# Substitutions in a nanobody designed against a universal stress protein

The target was a universal stress protein from Natrialbaceae.

Target sequence: MPDRVLVALDGSKQSENALAYAVDTFPDATLVCFHAIDPFDSDPEGADAEPLTESWLEGEHERADQLFDRALEAVGVDAERIERETSIGAPAESIVAYAEQEAIDGIVVGSYGRGEASHLKLGSVSEVVVRRAPVPVTVVR

Starting nanobody, numbered sequentially along the chain: QVQLVESGGGLVQAGGSLRLSCAASGSISLFEYVGWYRQAPGKQRELVAAISNFGIPYYADSVKGRFTLSRDNAKNTVYLQMNSLKPEDTAVYYCNVLEEKIYWGQGTQVTVSS

Here is the predicted structure of the unmutated complex.
């Protein structure tokens, strides 16, 4: 029985579906909602701050908090079930590294992420996570 | 509190190489990220290269293939290997790190003569 399950969130509907699946499937687990802050990914809504500066970091943390709030509200999950985690780095690598370094028993990801075309069978993040994760991975379609 | 000391700057001819070091004092065994920035006279500071604990290194397009970022966790030191240097690489180079807060080094001058 998994004790701590990582759920990758990127603000997409698919990542919210992954959270909903995890809430329903692992009722006794702590859900670690994980968001990677990628300094090399452009946000079209235009954070104008230079990456890896204080104002950029403040903006990204604020955006991450809003992302978590929206996901928890959309799914209707009690915040007590949830740990929020952020990390600076590329998403797939950060997810794998977190699972290697922390007590994570399983990973739940959406099949593709924000900005990826819906006709793809598996997004770039999900593909890497499936290949490299040290624990079972559930891909939610 | 984290203190950062950059070193390795200097004067070099175009086509030459330099290795910059950013040594962190104190207690950090893991950085959330390390960035290298540069600022030429009269220009805005720009991100040159960066890496997080878990990420793939980022390089600005102007330095891709010429600069390589690496780190030695035992020494709490990050390196920027700069090869095939051009006069346009002349700038003060700064490192920063994120630990609890963002800390900046004081900078090291790189001058590339033609």
């Amino acid at each position: 029985m998994p004790d701590r399950v990582l759920v990758a969130l990127d603000g997409s509907k698919q990542s919210e579906n992954a959270l909903a699946y995890a809430v329903d499937t692992f009722p006794d687990a702590t859900l670690v909602c994980f968001h990677a802050i990628d300094p090399f990914d452009s946000d079209p809504e235009g954070a104008d701050a230079e990456p890896l500066t204080e104002s950029w970091l403040e903006g990204e943390h604020e955006r991450a908090d809003q992302l978590f709030d929206r996901a928890l509200e959309a799914v209707g999950v009690d915040a007590e079930r949830i740990e929020r985690e952020t990390s600076i780095g590329a998403p797939a690598e950060s997810i794998v590294a977190y699972a290697e370094q922390e007590a994570i028993d399983g990973i739940v990801v959406g099949s593709y992420g924000r900005g990826e075309a819906s006709h793809l069978k598996l997004g770039s993040v999900s593909e890497v996570v499936v290949r490299r994760a040290p624990v079972p991975v559930t891909v939610v379609r | 509190q984290v203190q950062l000391v950059e070193s390795g700057g200097g004067l070099v001819q175009a086509g030459g190489s330099l290795r910059l070091s950013c040594a962190a004092s104190g207690s950090i065994s893991l950085f959330e990220y390390v960035g290298w920035y540069r600022q030429a006279p009269g220009k805005q500071r720009e991100l040159v290269a960066a890496i997080s604990n878990f990420g793939i290194p980022y390089y600005a397009d102007s330095v891709k293939g010429r600069f390589t970022l690496s780190r030695d966790n035992a020494k709490n030191t990050v390196y920027l290997q700069m090869n095939s240097l051009k006069p346009e690489d002349t700038a003060v180079y700064y490192c920063n790190v994120l630990e609890e807060k963002i800390y900046w080094g004081q900078g090291t001058q790189v001058t590339v003569s033609s």

All structures and binding changes described here were predicted by computation, not observed experimentally.

## Round 1. Binder positions 33 and 58

The starting design, which had no reliable pose from which to read contacts, received leucine in place of Tyr33 (CDR1) and threonine in place of Tyr58 (CDR2). Computed binding went up sharply, and the variant became the current lead. Leu33 packed against target Leu52 and Ile88, and Thr58 against target Phe40 and Gly89. Smaller side chains may have let these largely nonpolar surfaces meet, although neither substitution was tested alone.

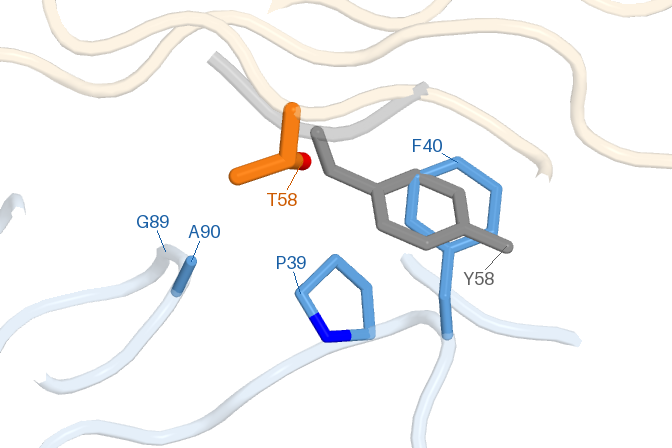
Threonine (orange) in place of Tyr58 (gray), with the old binder superposed on the new pose and target Pro39, Phe40 and Gly89 in blue. Throughout, dashed lines are the polar contacts of just the one model drawn; the text follows the consensus of the predictions, so the two can differ.

## Round 2. Binder positions 33 and 34

In CDR1, tyrosine was put in place of Leu33, which contacted target Leu52 and Ile88, and threonine in place of Val34, which only grazed that leucine. The calculation disfavored the pair, and it was dropped. Tyr33 kept both contacts and Thr34 made no stable one, but binder Leu98 lost target Leu52, Thr53 and Glu54. The larger ring may have displaced this target loop.

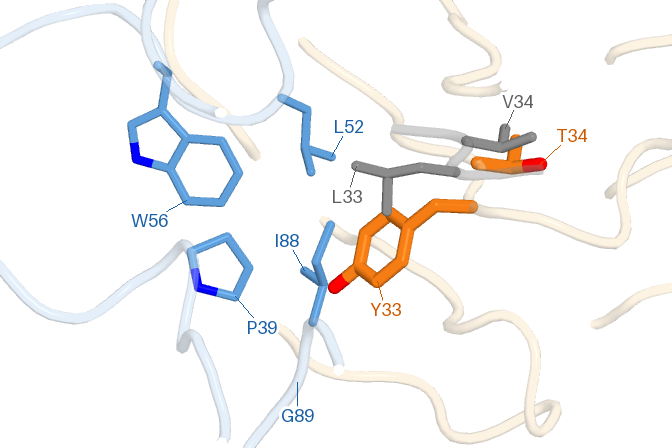
Tyrosine in place of Leu33 and threonine in place of Val34, with target Leu52, Trp56 and Ile88.

## Round 3. Binder position 54

Tyrosine was tried in place of Phe54 (CDR2), which lay against target Ser87 and Tyr98 and made a backbone hydrogen bond to Gln101. Computed binding was essentially unchanged, so the lead was retained. Tyr54 added packing with target Gln101 and Glu102 and a hydrogen bond to the latter, which perhaps only repaid the cost of removing water from the polar groups.

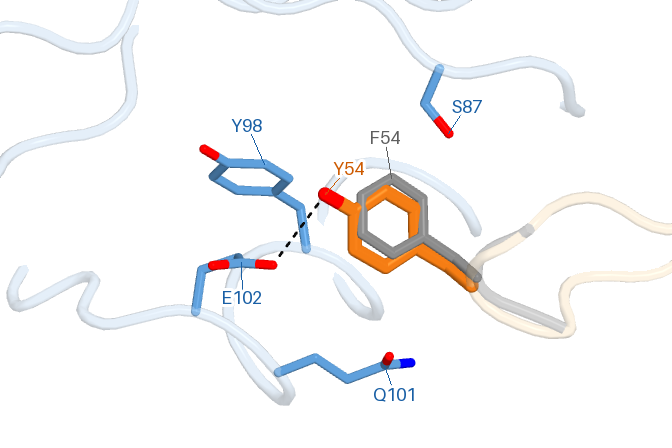
Tyrosine in place of Phe54, with target Ser87, Tyr98, Gln101 and Glu102.

## Round 4. Binder positions 50 and 59

CDR2 received arginine in place of Ala50 and aspartate in place of Tyr59, residues in marginal contact with target Leu52 and Phe40, respectively. Computed binding went down steeply, and both were discarded. No dependable pose emerged, possibly because charged groups were poorly tolerated beside these hydrophobic residues.

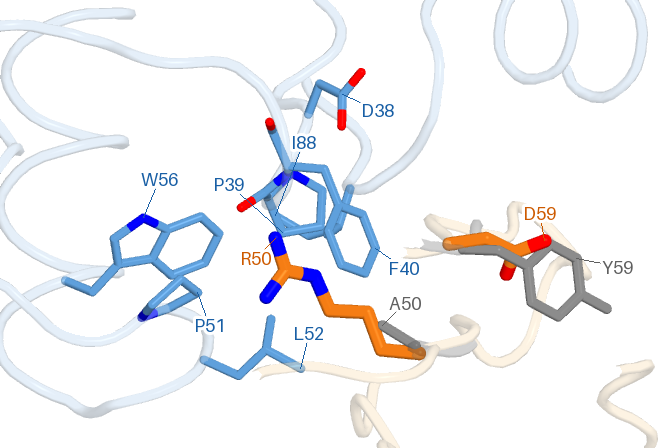
Arginine in place of Ala50 and aspartate in place of Tyr59, superposed on the earlier pose, with target Phe40 and Leu52.

## Round 5. Binder positions 54 and 102

This round combined asparagine in place of Phe54 with tyrosine in place of Ile102 (CDR3). Phe54 had contacted target Ser87, Tyr98 and Gln101, while Ile102 had touched target Thr53 and made a backbone hydrogen bond to Glu54. The pair was computed to be neutral and was not adopted. Asn54 kept only its backbone bond to target Gln101, Tyr102 covered target Leu52 through Glu54, and binder Leu98 lost target Leu52. Gains and losses may have cancelled.

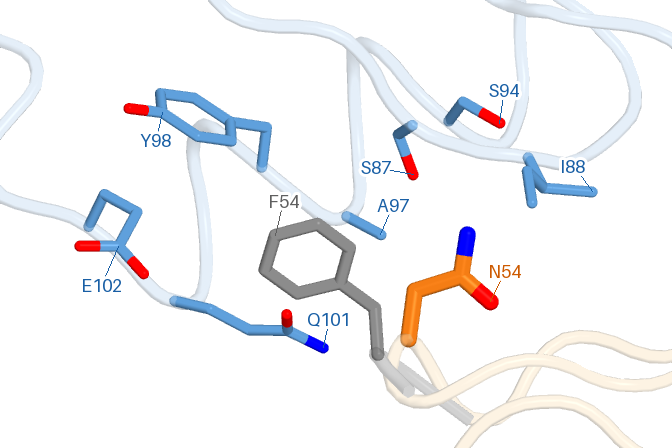
Asparagine in place of Phe54, with target Ser87, Tyr98 and Gln101.

## Round 6. Binder positions 58 and 100

Phenylalanine was introduced in place of Thr58, which rested on target Phe40 and Gly89, with arginine in place of Glu100 (CDR3), which brushed target Glu54. The calculation strongly disfavored the variant, and the lead stood. The binder could not be placed with confidence, leaving no contacts to show which substitution was responsible.

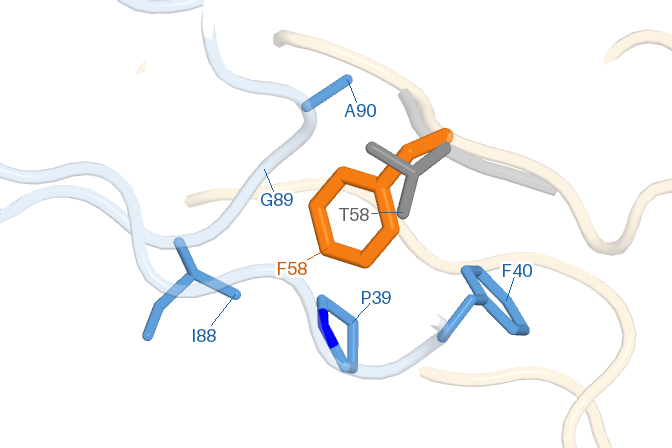
Phenylalanine in place of Thr58, with target Pro39, Phe40 and Gly89.

## Round 7. Binder positions 54 and 58

Phenylalanine in place of Thr58, beside target Phe40 and Gly89, was next paired with histidine in place of Phe54, beside target Ser87, Tyr98 and Gln101. Computed binding went down, and neither was kept. His54 lost target Ser87 but made an additional hydrogen bond to Gln101, and Phe58 added target Pro39 and Ile88. Together with rounds 1 and 6, this suggested that a ring fitted poorly at position 58 despite its wider reach.

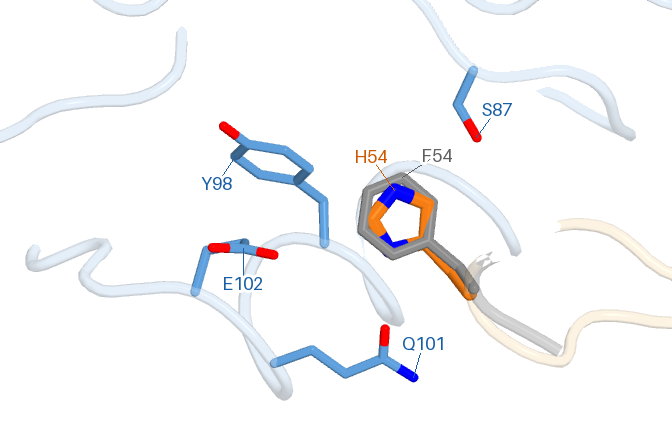
Histidine in place of Phe54, with target Ser87, Tyr98 and Gln101.

## Round 8. Binder position 56

Valine was tested in place of Ile56 (CDR2), which touched Ala97 in a target helix. The substitution was computed to be favorable and entered the current lead. Val56 packed instead against target Glu93, one helical turn earlier, so the shorter branched side chain may have sat more comfortably along the helix.

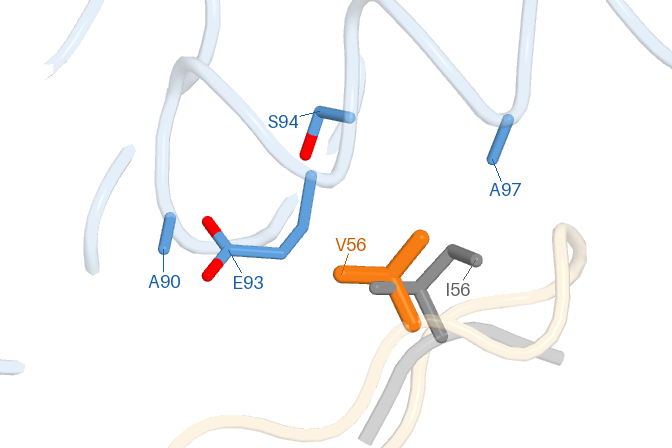
Valine in place of Ile56, with target Glu93, Ser94 and Ala97.

## Round 9. Binder positions 33 and 102

The variant carried tryptophan in place of Leu33, which contacted target Leu52 and Ile88, and leucine in place of Ile102, which contacted target Thr53. It was computed to be unfavorable and was set aside. Leu102 kept its contact and made a backbone hydrogen bond to target Glu54. Trp33 exchanged target Leu52 for Leu57, and binder Leu98 also lost target Leu52, again suggesting excess bulk at position 33.

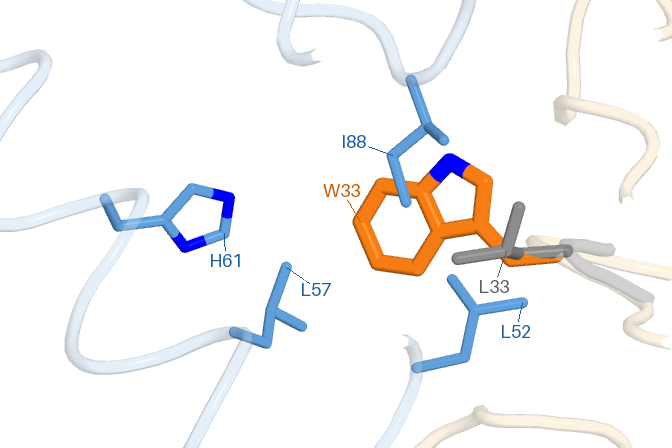
Tryptophan in place of Leu33, with target Leu52, Leu57 and Ile88.

## Round 10. Binder position 96

Methionine was put in place of Asn96 (CDR3), which scarcely reached target Leu52. Computed binding went down markedly, so asparagine stayed. Met96 packed against target Leu52 while binder Leu98 lost it. The longer side chain may have competed for that leucine, and it also removed an amide capable of hydrogen bonding.

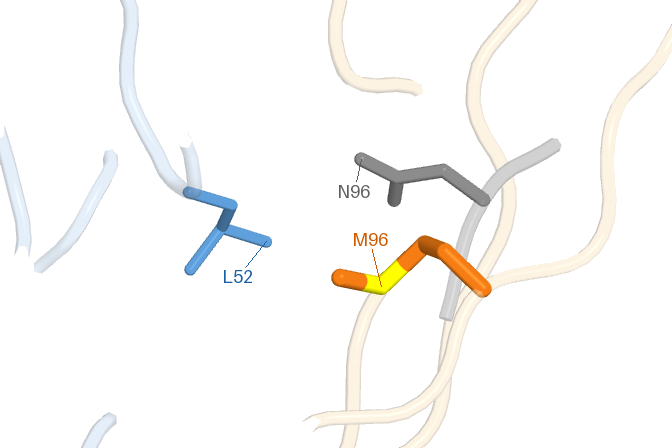
Methionine in place of Asn96, with target Leu52.

## Round 11. Binder positions 54 and 102

Tyrosine in place of Phe54 was combined with valine in place of Ile102. In the current lead, Phe54 touched target Ser87, Tyr98, Gln101 and Glu102, and Ile102 touched target Thr53. The calculation favored the pair, and both were carried forward.

Tyr54 lost target Ser87 but hydrogen-bonded to Glu102, while Val102 met target Glu54 through packing and a backbone hydrogen bond. Binder Lys101 and Trp104 gained contacts with target Glu54 and Glu50, respectively. Because tyrosine alone had been neutral, valine seemed the likelier contributor, although that earlier test preceded Val56.

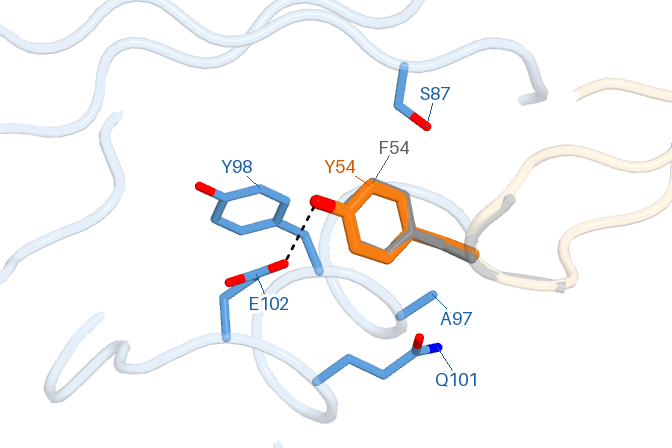
Tyrosine in place of Phe54, with target Tyr98, Gln101 and Glu102.

## Round 12. Binder positions 33 and 101

This round used phenylalanine in place of Leu33, which lay against target Leu52 and Ile88, and arginine in place of Lys101 (CDR3), which lay against target Glu54. Computed binding went down, leaving the lead unchanged. Arg101 preserved its contact, but Phe33 lost target Leu52 and binder Ser52 lost target Ile88, pointing tentatively to the ring.

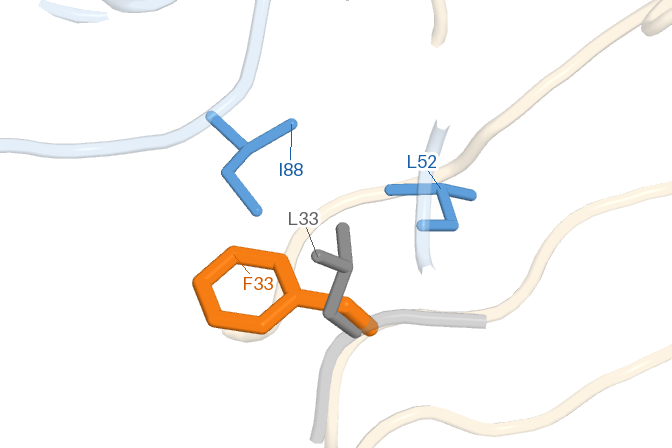
Phenylalanine in place of Leu33, with target Leu52 and Ile88.

## Round 13. Binder position 59

Tryptophan was examined in place of Tyr59, which skimmed target Phe40. The calculation showed no clear preference, and tyrosine was retained. Although binder Tyr54 picked up target Ser87, Trp59 remained just as peripheral, so its larger ring probably buried little extra surface.

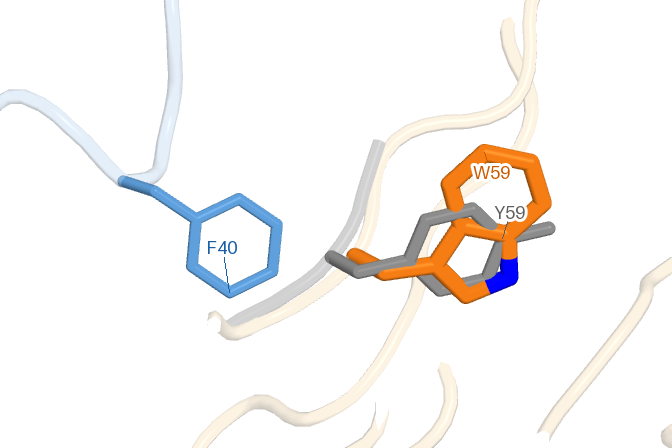
Tryptophan in place of Tyr59, with target Phe40.

## Round 14. Binder positions 57 and 101

Isoleucine in place of Pro57 (CDR2), which had no persistent target contact, accompanied arginine in place of Lys101, which touched target Glu54. Computed binding went up, and this variant became the current lead. Ile57 likewise made no stable contact, Arg101 stayed on target Glu54, and binder Thr58 lost a contact with target Pro39. These contacts did not explain the gain, and neither substitution could be credited alone.

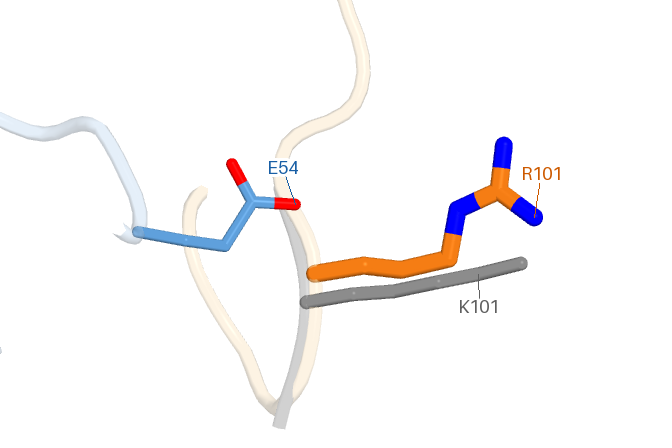
Arginine in place of Lys101, with target Glu54.

## Round 15. Binder positions 35 and 56

The binder received leucine in place of Gly35 (CDR1), in slight contact with target Leu52, and threonine in place of Val56, which packed against target Glu93. The pair was computed to be highly unfavorable and was rejected. No reliable pose remained. Leucine may have lacked room where glycine had been, though threonine's polarity could also have mattered.

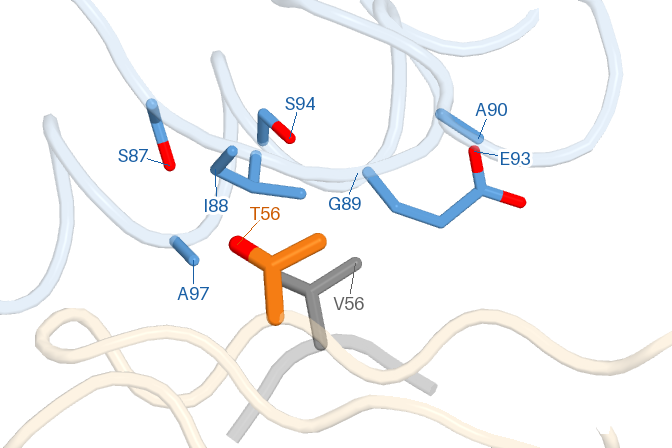
Threonine in place of Val56, with target Ala90, Glu93 and Ala97.

## Round 16. Binder positions 33 and 54

Phenylalanine was put in place of both Leu33, which contacted target Leu52 and Ile88, and Tyr54, which contacted target Tyr98, Gln101 and Glu102. The variant was disfavored by the calculation and went no further. Phe33 traded target Ile88 for Leu57, and Phe54 gained target Ser87 but lost the hydrogen bond to Glu102. Binder Leu98 lost target Leu52 through Glu54, as in round 2, consistent with crowding from position 33.

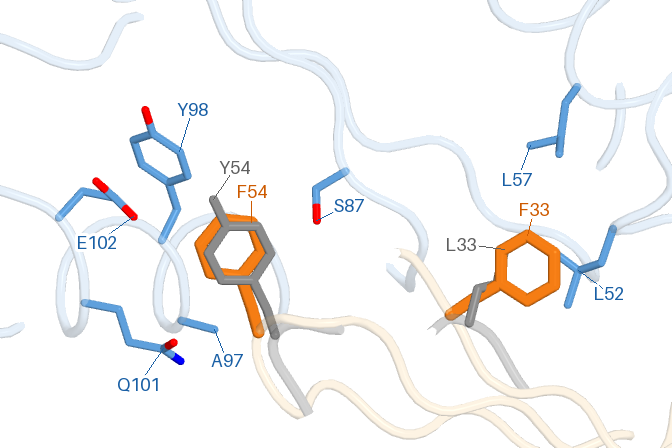
Phenylalanine in place of both Leu33 and Tyr54, with target Leu52, Leu57, Tyr98 and Glu102.

## Round 17. Binder position 98

Phenylalanine was tried in place of Leu98 (CDR3), which spanned target Leu52, Thr53, Glu54 and Leu57. Computed binding held about level, and leucine was kept. Phe98 retained only target Glu54 and Leu57, and binder Asn96 lost its hydrogen bond to the target Leu52 backbone. New contacts from binder Leu33 and Val102 to target Leu57 and Thr53, respectively, may have compensated.

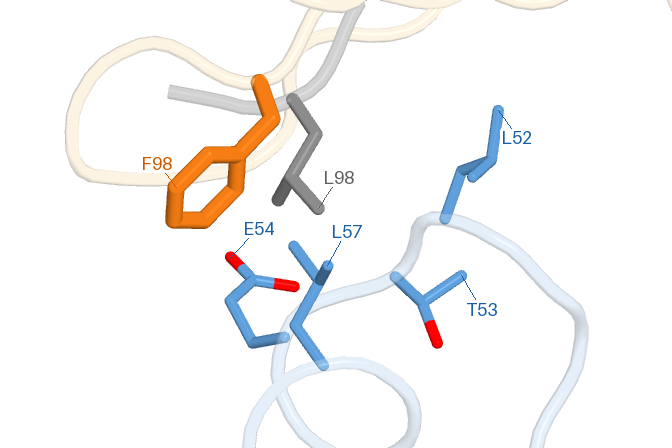
Phenylalanine in place of Leu98, with target Leu52, Thr53, Glu54 and Leu57.

## Round 18. Binder positions 50 and 52

CDR2 was given tryptophan in place of Ala50, which grazed target Leu52, and isoleucine in place of Ser52, which touched target Ile88. Computed binding went down sharply, and the lead was retained. The complex had no dependable pose, suggesting, as in round 4, that this region had little room for large side chains.

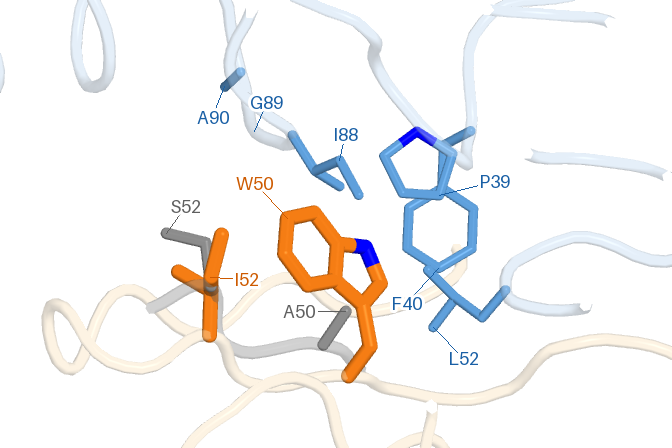
Tryptophan in place of Ala50 and isoleucine in place of Ser52, with target Phe40, Leu52 and Ile88.

## The resulting design and the target's preferences

The lead from round 14 was the best overall, with predicted binding far above that of the start. It carried the substituted residues Leu33, Tyr54, Val56, Ile57, Thr58, Arg101 and Val102.

Final sequence: QVQLVESGGGLVQAGGSLRLSCAASGSISLFELVGWYRQAPGKQRELVAAISNYGVITYADSVKGRFTLSRDNAKNTVYLQMNSLKPEDTAVYYCNVLEERVYWGQGTQVTVSS

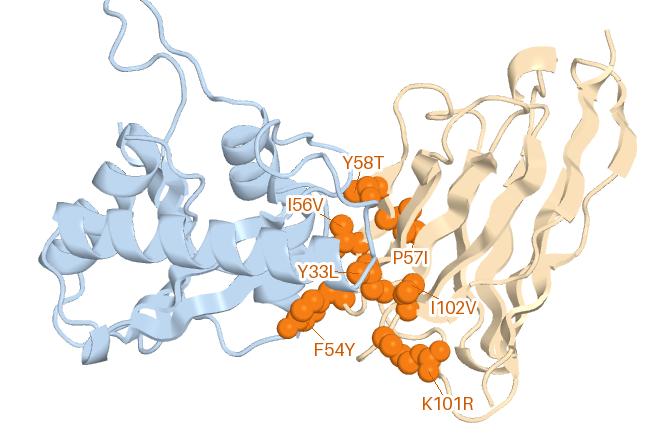
The final complex, with the target in pale blue, the binder in pale orange and side chains differing from the start as orange spheres.

The predictions favored compact packing around the target's hydrophobic residues. Binder Leu33 bridged target Leu52 and Ile88, binder Leu98 covered target Leu52 through Glu54 and Leu57, and binder Ser52 met target Ile88. Binder Thr58 and framework Leu47 and Ala60 lay against target Phe40.

Polar contacts bordered this core. Binder Asn96 and Tyr37 hydrogen-bonded to the target backbone at Leu52 and Pro51, respectively, binder Arg45 formed a salt bridge with target Glu50, and binder Tyr54 bonded to target Gln101 and Glu102. The framework contacts were never varied.

In the binder, the calculations favored leucine at 33, valine at 56, threonine at 58, asparagine at 96 and probably valine at 102, along with Ile57 and Arg101 as a pair. Positions 54, 59 and 98 tolerated some variation. They disfavored methionine at 96 and, on evidence from paired substitutions only, aromatic rings at 33 and 58 and added bulk at 35, 50 and 52. Above all, the predictions favored side chains small enough to leave the packing around target Leu52 and Ile88 undisturbed.